Researcher: The target is an SCP2 domain-containing protein from Pseudomonadota. Its site is a mostly helical patch, with some loop and strand residues, and the binder is an 88-residue minibinder.

Target sequence: MADLSVITERVTKAVGENSGLDAVVKFDFEPEGVIHIDGMSIPNRVSNEDLPSDITIKIKLENFEKILNQDLGPKMALATGRMRLRGDIRIATRLDKVFGLAPSM

Starting binder sequence: SEAEELLIEAIAMYNLMKKNGPQPEASKKLTRRALPYWLRIAKKEGDKEGVEIIKKKIKYYKSPGAVVSLADMEIIALVLYMYWKDSQ

Modelled complex:
Amino acid sequence: MADLSVITERVTKAVGENSGLDAVVKFDFEPEGVIHIDGMSIPNRVSNEDLPSDITIKIKLENFEKILNQDLGPKMALATGRMRLRGDIRIATRLDKVFGLAPSM
Amino acid sequence: SEAEELLIEAIAMYNLMKKNGPQPEASKKLTRRALPYWLRIAKKEGDKEGVEIIKKKIKYYKSPGAVVSLADMEIIALVLYMYWKDSQ
């Protein structure tokens, strides 16, 4: 069973002081909560506080863990509806930047 | 290109459905034109669950009673976008 606190720790380690993300990204796992990444400030900040973001990614926590473990590709997650982006489909161009951190997690 | 034209149509259909509600015949016809692009993603290895989801969706949308939801149209537009983007 996926654990938000453990997964948040993994994300925090991967983000480090400066992830290079250059955006504020929020993963919305409902009902478990969120992981909010302030990739604009230095040092970058990761929290579970439900704050505004440039990009909101709706995905079940267990599927997010699969992406981190490289058991699920982000494009396949989108194509199957297991991951949803809030807004214009052009947000998908940001997906590679966001998940470029996944192998480090 | 065919993918680009279809993407434009898919975005227009999504917006129409969001504003006016379901478009049973038009959305189904458009969806069926997009199935080959969805199938190309299904060729990817390593995600058996995902491949089965896509195959079931393709089988469903070819059926006479198929209904295309707004969420389905969003996914179709994303699939077409990813295909078009990769071809650039």

How do the two meet?

Modeller: Binder helices 2 and 3 cover target M76, A79 and T80, while helix 4 reaches target L78, I89, A92 and T93. Binder D47 and E49 form salt bridges with target R82, and binder D86 forms one with target K75. These structures and all the binding effects, however plausible, are computed rather than measured. Each mutant is compared with the reference, the best design so far.

Researcher: What does D47W do, in the loop between binder helices 2 and 3?

Modeller: It is predicted to bind far worse. The aspartate lies against target M76 and pairs with target R82, whereas the mutant has no reliable docked position. Tryptophan removes the charge and adds bulk, and either could be responsible. The starting design remains the reference.

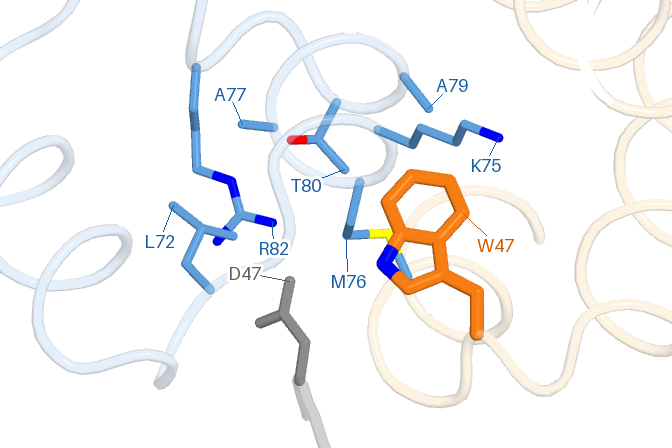
Binder D47W laid onto the earlier design's pose near target M76 and R82, with the old side chain gray, the new one orange and target residues blue. The close-ups each come from a single predicted structure, whose polar contacts are dashed; only those that persist from model to model count as bonds in the text.

Researcher: And E49D, in binder helix 3?

Modeller: Predicted affinity decreases, so E49 stays. Glutamate forms a salt bridge with target R82, but aspartate only grazes it. The charge is the same and the side chain is one carbon shorter, which suggests that reach matters.

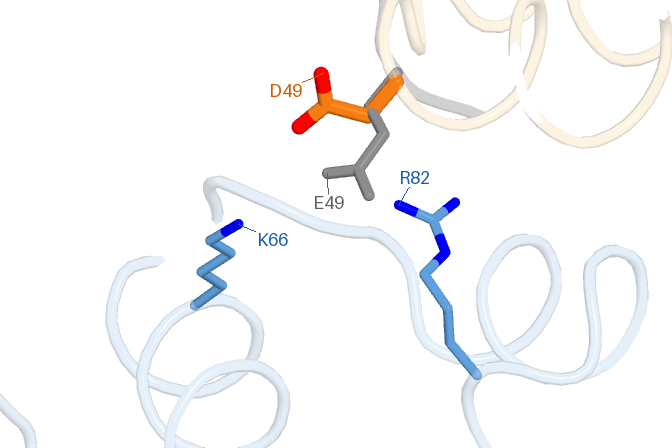
Binder E49D with target K66 and R82.

Researcher: What about S63K, in a binder loop?

Modeller: This substitution is expected to help, and the mutant becomes the reference. Neither serine nor lysine makes lasting contact with the target, so the contacts do not explain the gain.

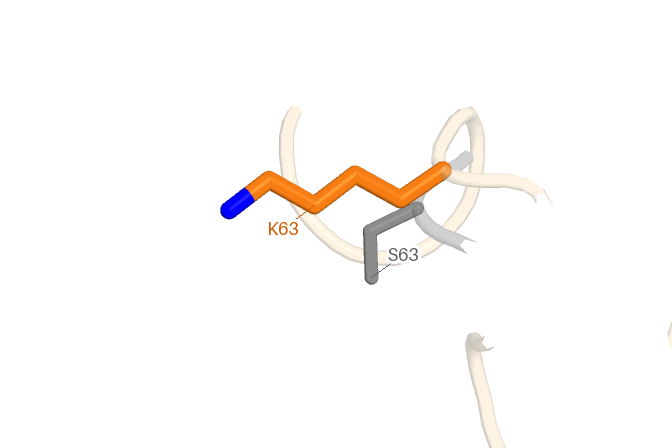
Binder S63K, with no target residue close enough to be drawn.

Researcher: How does G50A, in binder helix 3, fare?

Modeller: It is a far poorer predicted binder and is dropped. Glycine lightly touches target M76, T80 and R82, and with alanine the complex cannot be placed confidently. The helix probably sits too close to the target to fit even an extra methyl group.

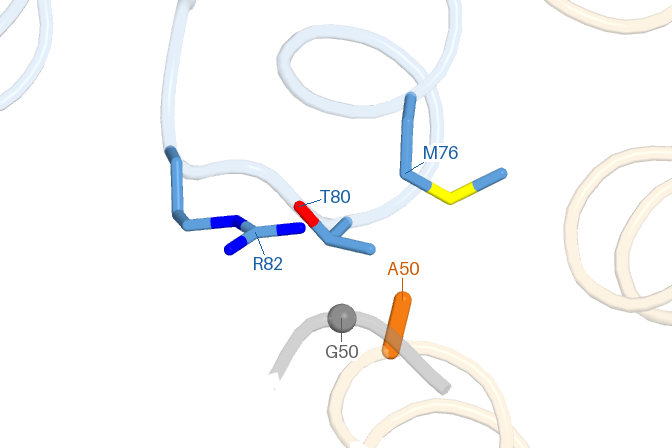
Binder G50A with target M76, T80 and R82.

Researcher: Suppose G50A comes with E74Q, in binder helix 4?

Modeller: The pair is predicted to bind far worse, and neither is kept. Binder E74 has a salt bridge with target R86 that neutral glutamine cannot form, and no dependable binding arrangement emerges. Since G50A alone already causes a large loss, this says little about E74Q except that it provides no rescue.

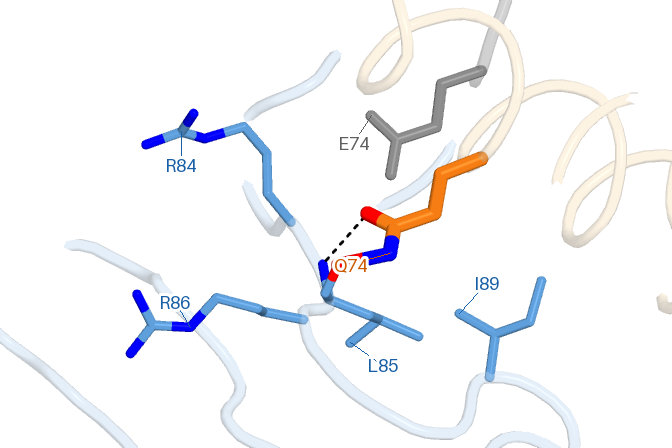
Binder E74Q with target R84, L85, R86 and I89.

Researcher: What happens with D86Q, near the end of binder helix 4?

Modeller: Predicted affinity is about the same, so the reference keeps D86. The salt bridge with target K75 becomes a hydrogen bond. Binder Y81 also gains contact with target I89 and R90, and binder K85 with target T93. A neutral polar partner seems adequate for that target lysine, though the added contacts may be compensating.

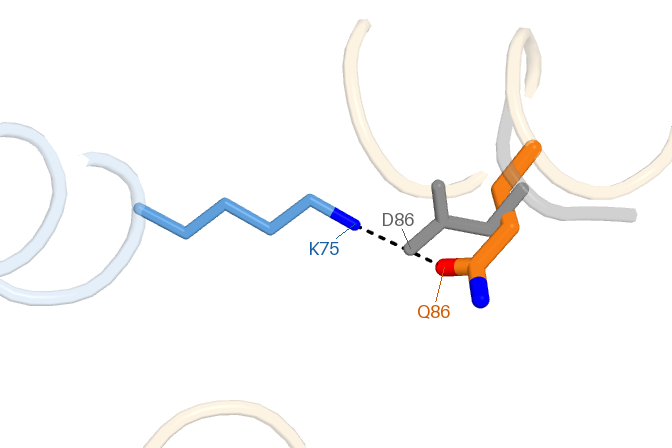
Binder D86Q with target K75.

Researcher: And W38M, in binder helix 2, together with D47A?

Modeller: That combination is expected to hurt greatly and is set aside. In the reference, binder W38 donates a hydrogen bond to the backbone of target A79, and binder D47 pairs with target R82. Neither new side chain can do the same job, and the mutant's placement is uncertain. The loss cannot be assigned to either substitution alone.

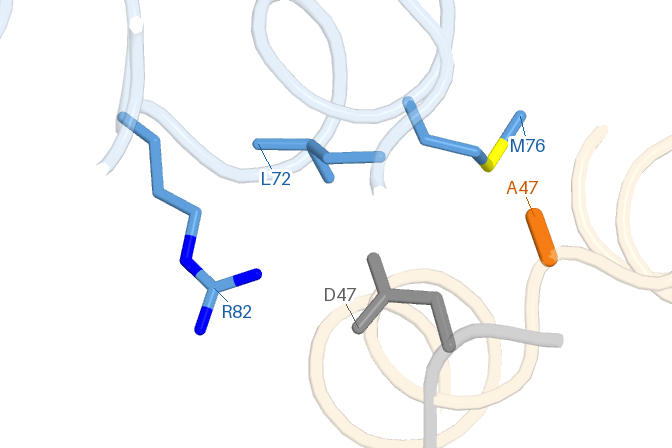
Binder D47A with target L72, M76 and R82.

Researcher: What do D47Y and G50D do together?

Modeller: Predicted affinity decreases sharply, leaving the reference unchanged. Both original residues sit by target M76 and R82, and the mutant has no convincing bound position. An acid at binder position 50 evidently does not make up for the one removed at 47, perhaps because there is no room for it, although the two effects are not separated here.

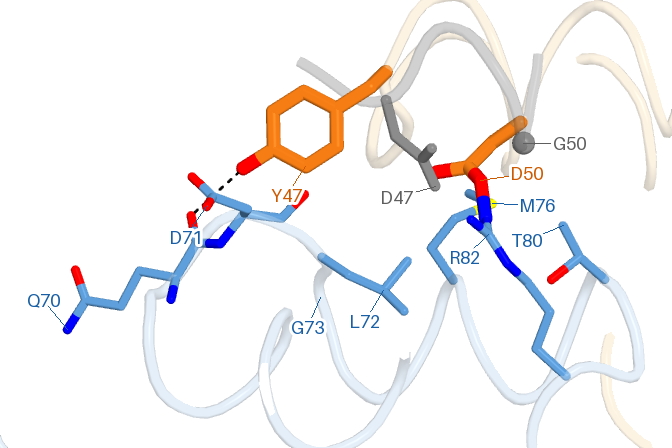
Binder D47Y and G50D with target L72, M76, T80 and R82.

Researcher: How about E52K in binder helix 3 with K85L in helix 4?

Modeller: This is a better predicted binder, and both substitutions join S63K in the reference. Binder position 52 has no persistent target contact before or after. Leucine at 85 just brushes target T93, where lysine had no stable contact, while binder Y81 loses its contact with target A92. These small changes do not readily explain the gain, and neither substitution can be credited alone.

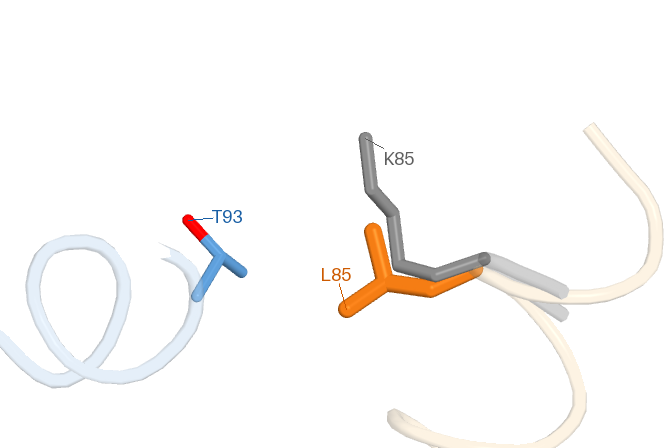
Binder K85L with target T93.

Researcher: What if the binder carries D47K and E74R?

Modeller: It is predicted to bind far worse, so both acids stay. Binder D47 and E74 pair with target R82 and R86, respectively, and the mutant cannot be docked with confidence. Positive side chains facing those arginines would plausibly be repelled, but the share of each is unknown.

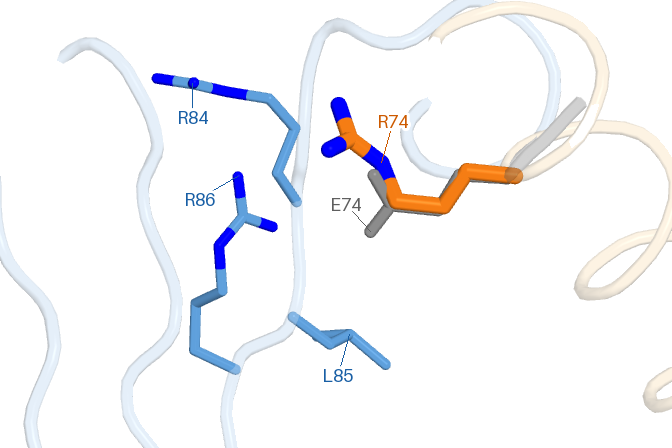
Binder E74R with target R84, L85 and R86.

Researcher: And G50E by itself?

Modeller: It is expected to hurt badly and is not carried forward. Glycine's close approach to target M76, T80 and R82 gives way to an unresolved binding arrangement. Glutamate could in principle pair with that arginine, but as with alanine, lack of space is the likely obstacle.

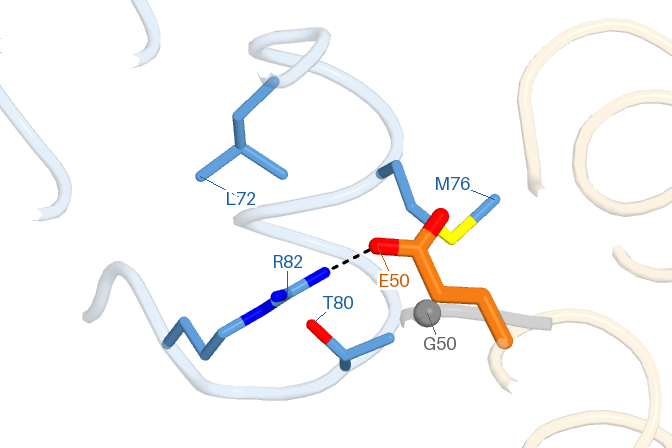
Binder G50E with target L72, M76, T80 and R82.

Researcher: What does E45I do, in binder helix 2?

Modeller: It gives a much poorer predicted binder, and the reference retains E45. Glutamate rests against target M76. A hydrophobic residue might seem a good neighbour for methionine, yet the mutant has no trustworthy placement. Isoleucine branches close to the backbone and may fit this spot poorly, or the position may need a polar tip.

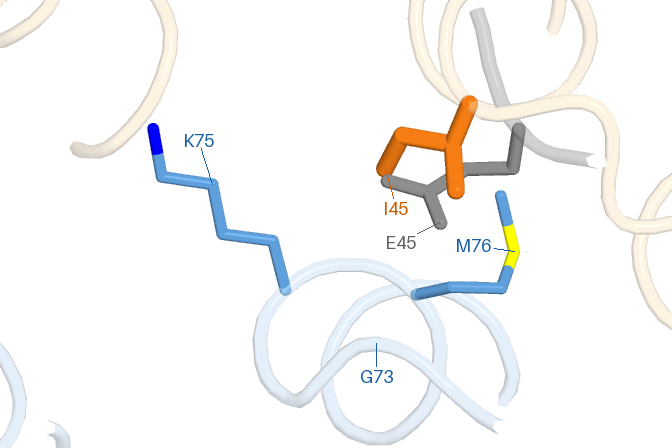
Binder E45I with target G73, K75 and M76.

Researcher: How does D47W behave now that the reference includes E52K, S63K and K85L?

Modeller: Again, predicted affinity decreases steeply, and D47 stays. No well-defined interface replaces the one in which aspartate meets target M76 and R82. The accumulated substitutions apparently do not make a large, neutral ring tolerable in this loop.

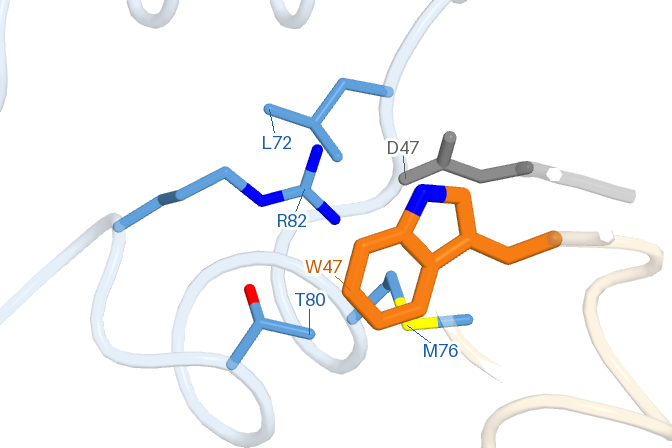
Binder D47W laid onto the earlier design's pose, with target L72, M76, T80 and R82.

Researcher: And G50A on this same reference?

Modeller: It too is predicted to bind far worse and is discarded. Where glycine skims target M76, T80 and R82, alanine once more leaves the docking uncertain. The same result in two backgrounds supports the idea of a tight fit.

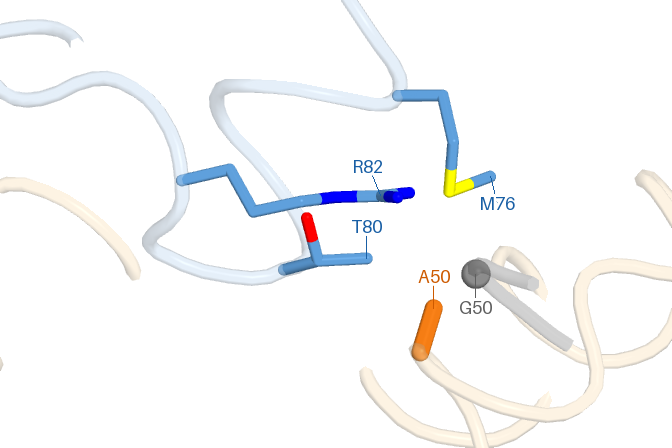
Binder G50A beside target M76, T80 and R82.

Researcher: What about W38F, in binder helix 2?

Modeller: Predicted affinity increases, making this mutant the reference. Phenylalanine gives up the hydrogen bond to the backbone of target A79 and nestles against that residue instead. The binder shifts, bringing its A42 onto target M76, its I53 onto target R82 and its K57 onto target T80. Binder I41 and I75 lose contact with target A79, and binder E74 loses its salt bridge with target R86. The smaller ring may let helices 2 and 3 settle more favorably, outweighing those losses.

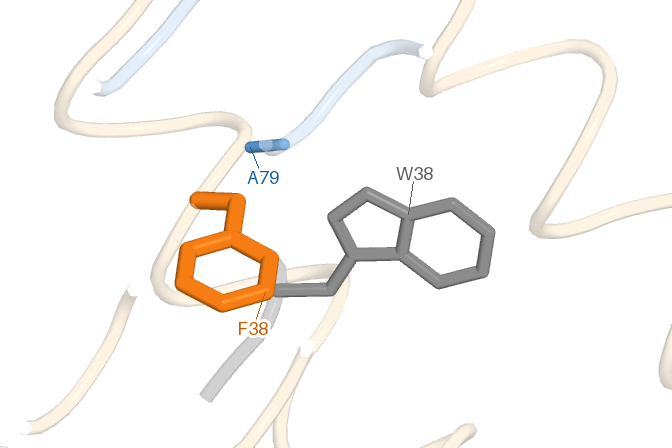
Binder W38F with target A79.

Researcher: How does E74I, in binder helix 4, compare?

Modeller: Predicted binding is essentially unchanged, so E74 remains. In the shifted arrangement, glutamate lies against target I89, and isoleucine does likewise. With the salt bridge to target R86 already gone, the charge seems dispensable.

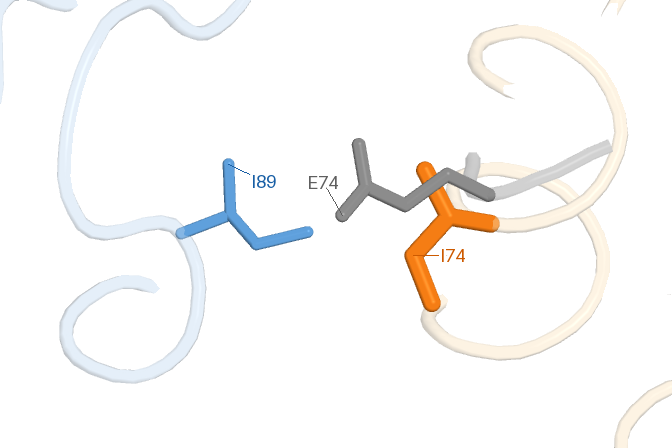
Binder E74I with target I89.

Researcher: And E45R, in binder helix 2?

Modeller: It is predicted to bind about as well, and the reference stands. Glutamate now only grazes target G73 and M76. Arginine forms a hydrogen bond to the backbone of target S104, while binder Y83 loses one to the backbone of target M76, so the changes may cancel. Long, flexible polar residues may suit this position better than isoleucine, though E45I belongs to the background before the shift.

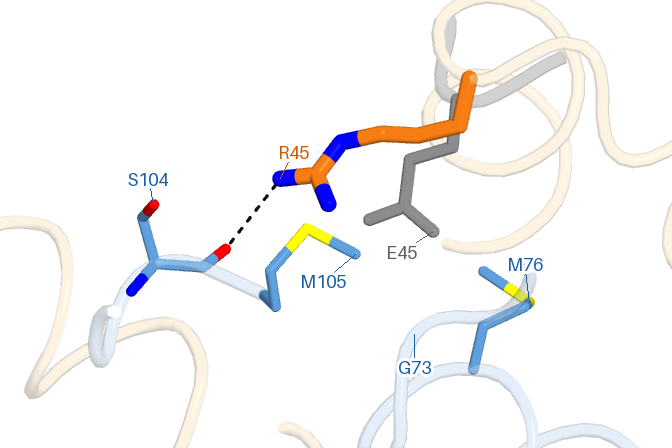
Binder E45R with target G73, M76, S104 and M105.

Researcher: Which design is best overall?

Modeller: The one carrying W38F, E52K, S63K and K85L. It is predicted to bind far better than the start, and its interface is modelled with confidence.

Final binder sequence: SEAEELLIEAIAMYNLMKKNGPQPEASKKLTRRALPYFLRIAKKEGDKEGVKIIKKKIKYYKKPGAVVSLADMEIIALVLYMYWLDSQ

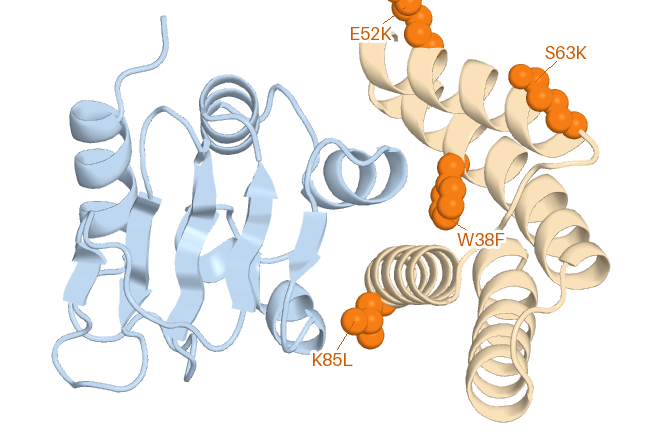
The whole final complex, with the target pale blue, the binder pale orange and the side chains changed by W38F, E52K, S63K and K85L as orange spheres.

Researcher: What does this target want from a binder, then?

Modeller: The predictions favor close, mostly hydrophobic cover of target M76, A79 and T80, supplied by binder F38, I41, A42, I53 and I54, with K57 alongside. At binder position 38, phenylalanine is preferred to tryptophan despite the lost hydrogen bond. Binder L78, V79, Y81, M82 and Y83 extend the interface across target K75, L78, I89 and T93, although no substitution probes them.

Around target R82, the predictions favor aspartate at binder position 47, the longer glutamate at 49 and glycine at 50. Binder position 86 accepts aspartate or glutamine opposite target K75. With F38 present, binder position 74 accepts glutamate or isoleucine, and 45 accepts glutamate or arginine. Binder K63 and the K52 and L85 pair are also favored, for reasons the contacts leave open. The changes to avoid in the binder, on these predictions, are replacing D47, shortening E49, adding a side chain at G50 and putting isoleucine at 45.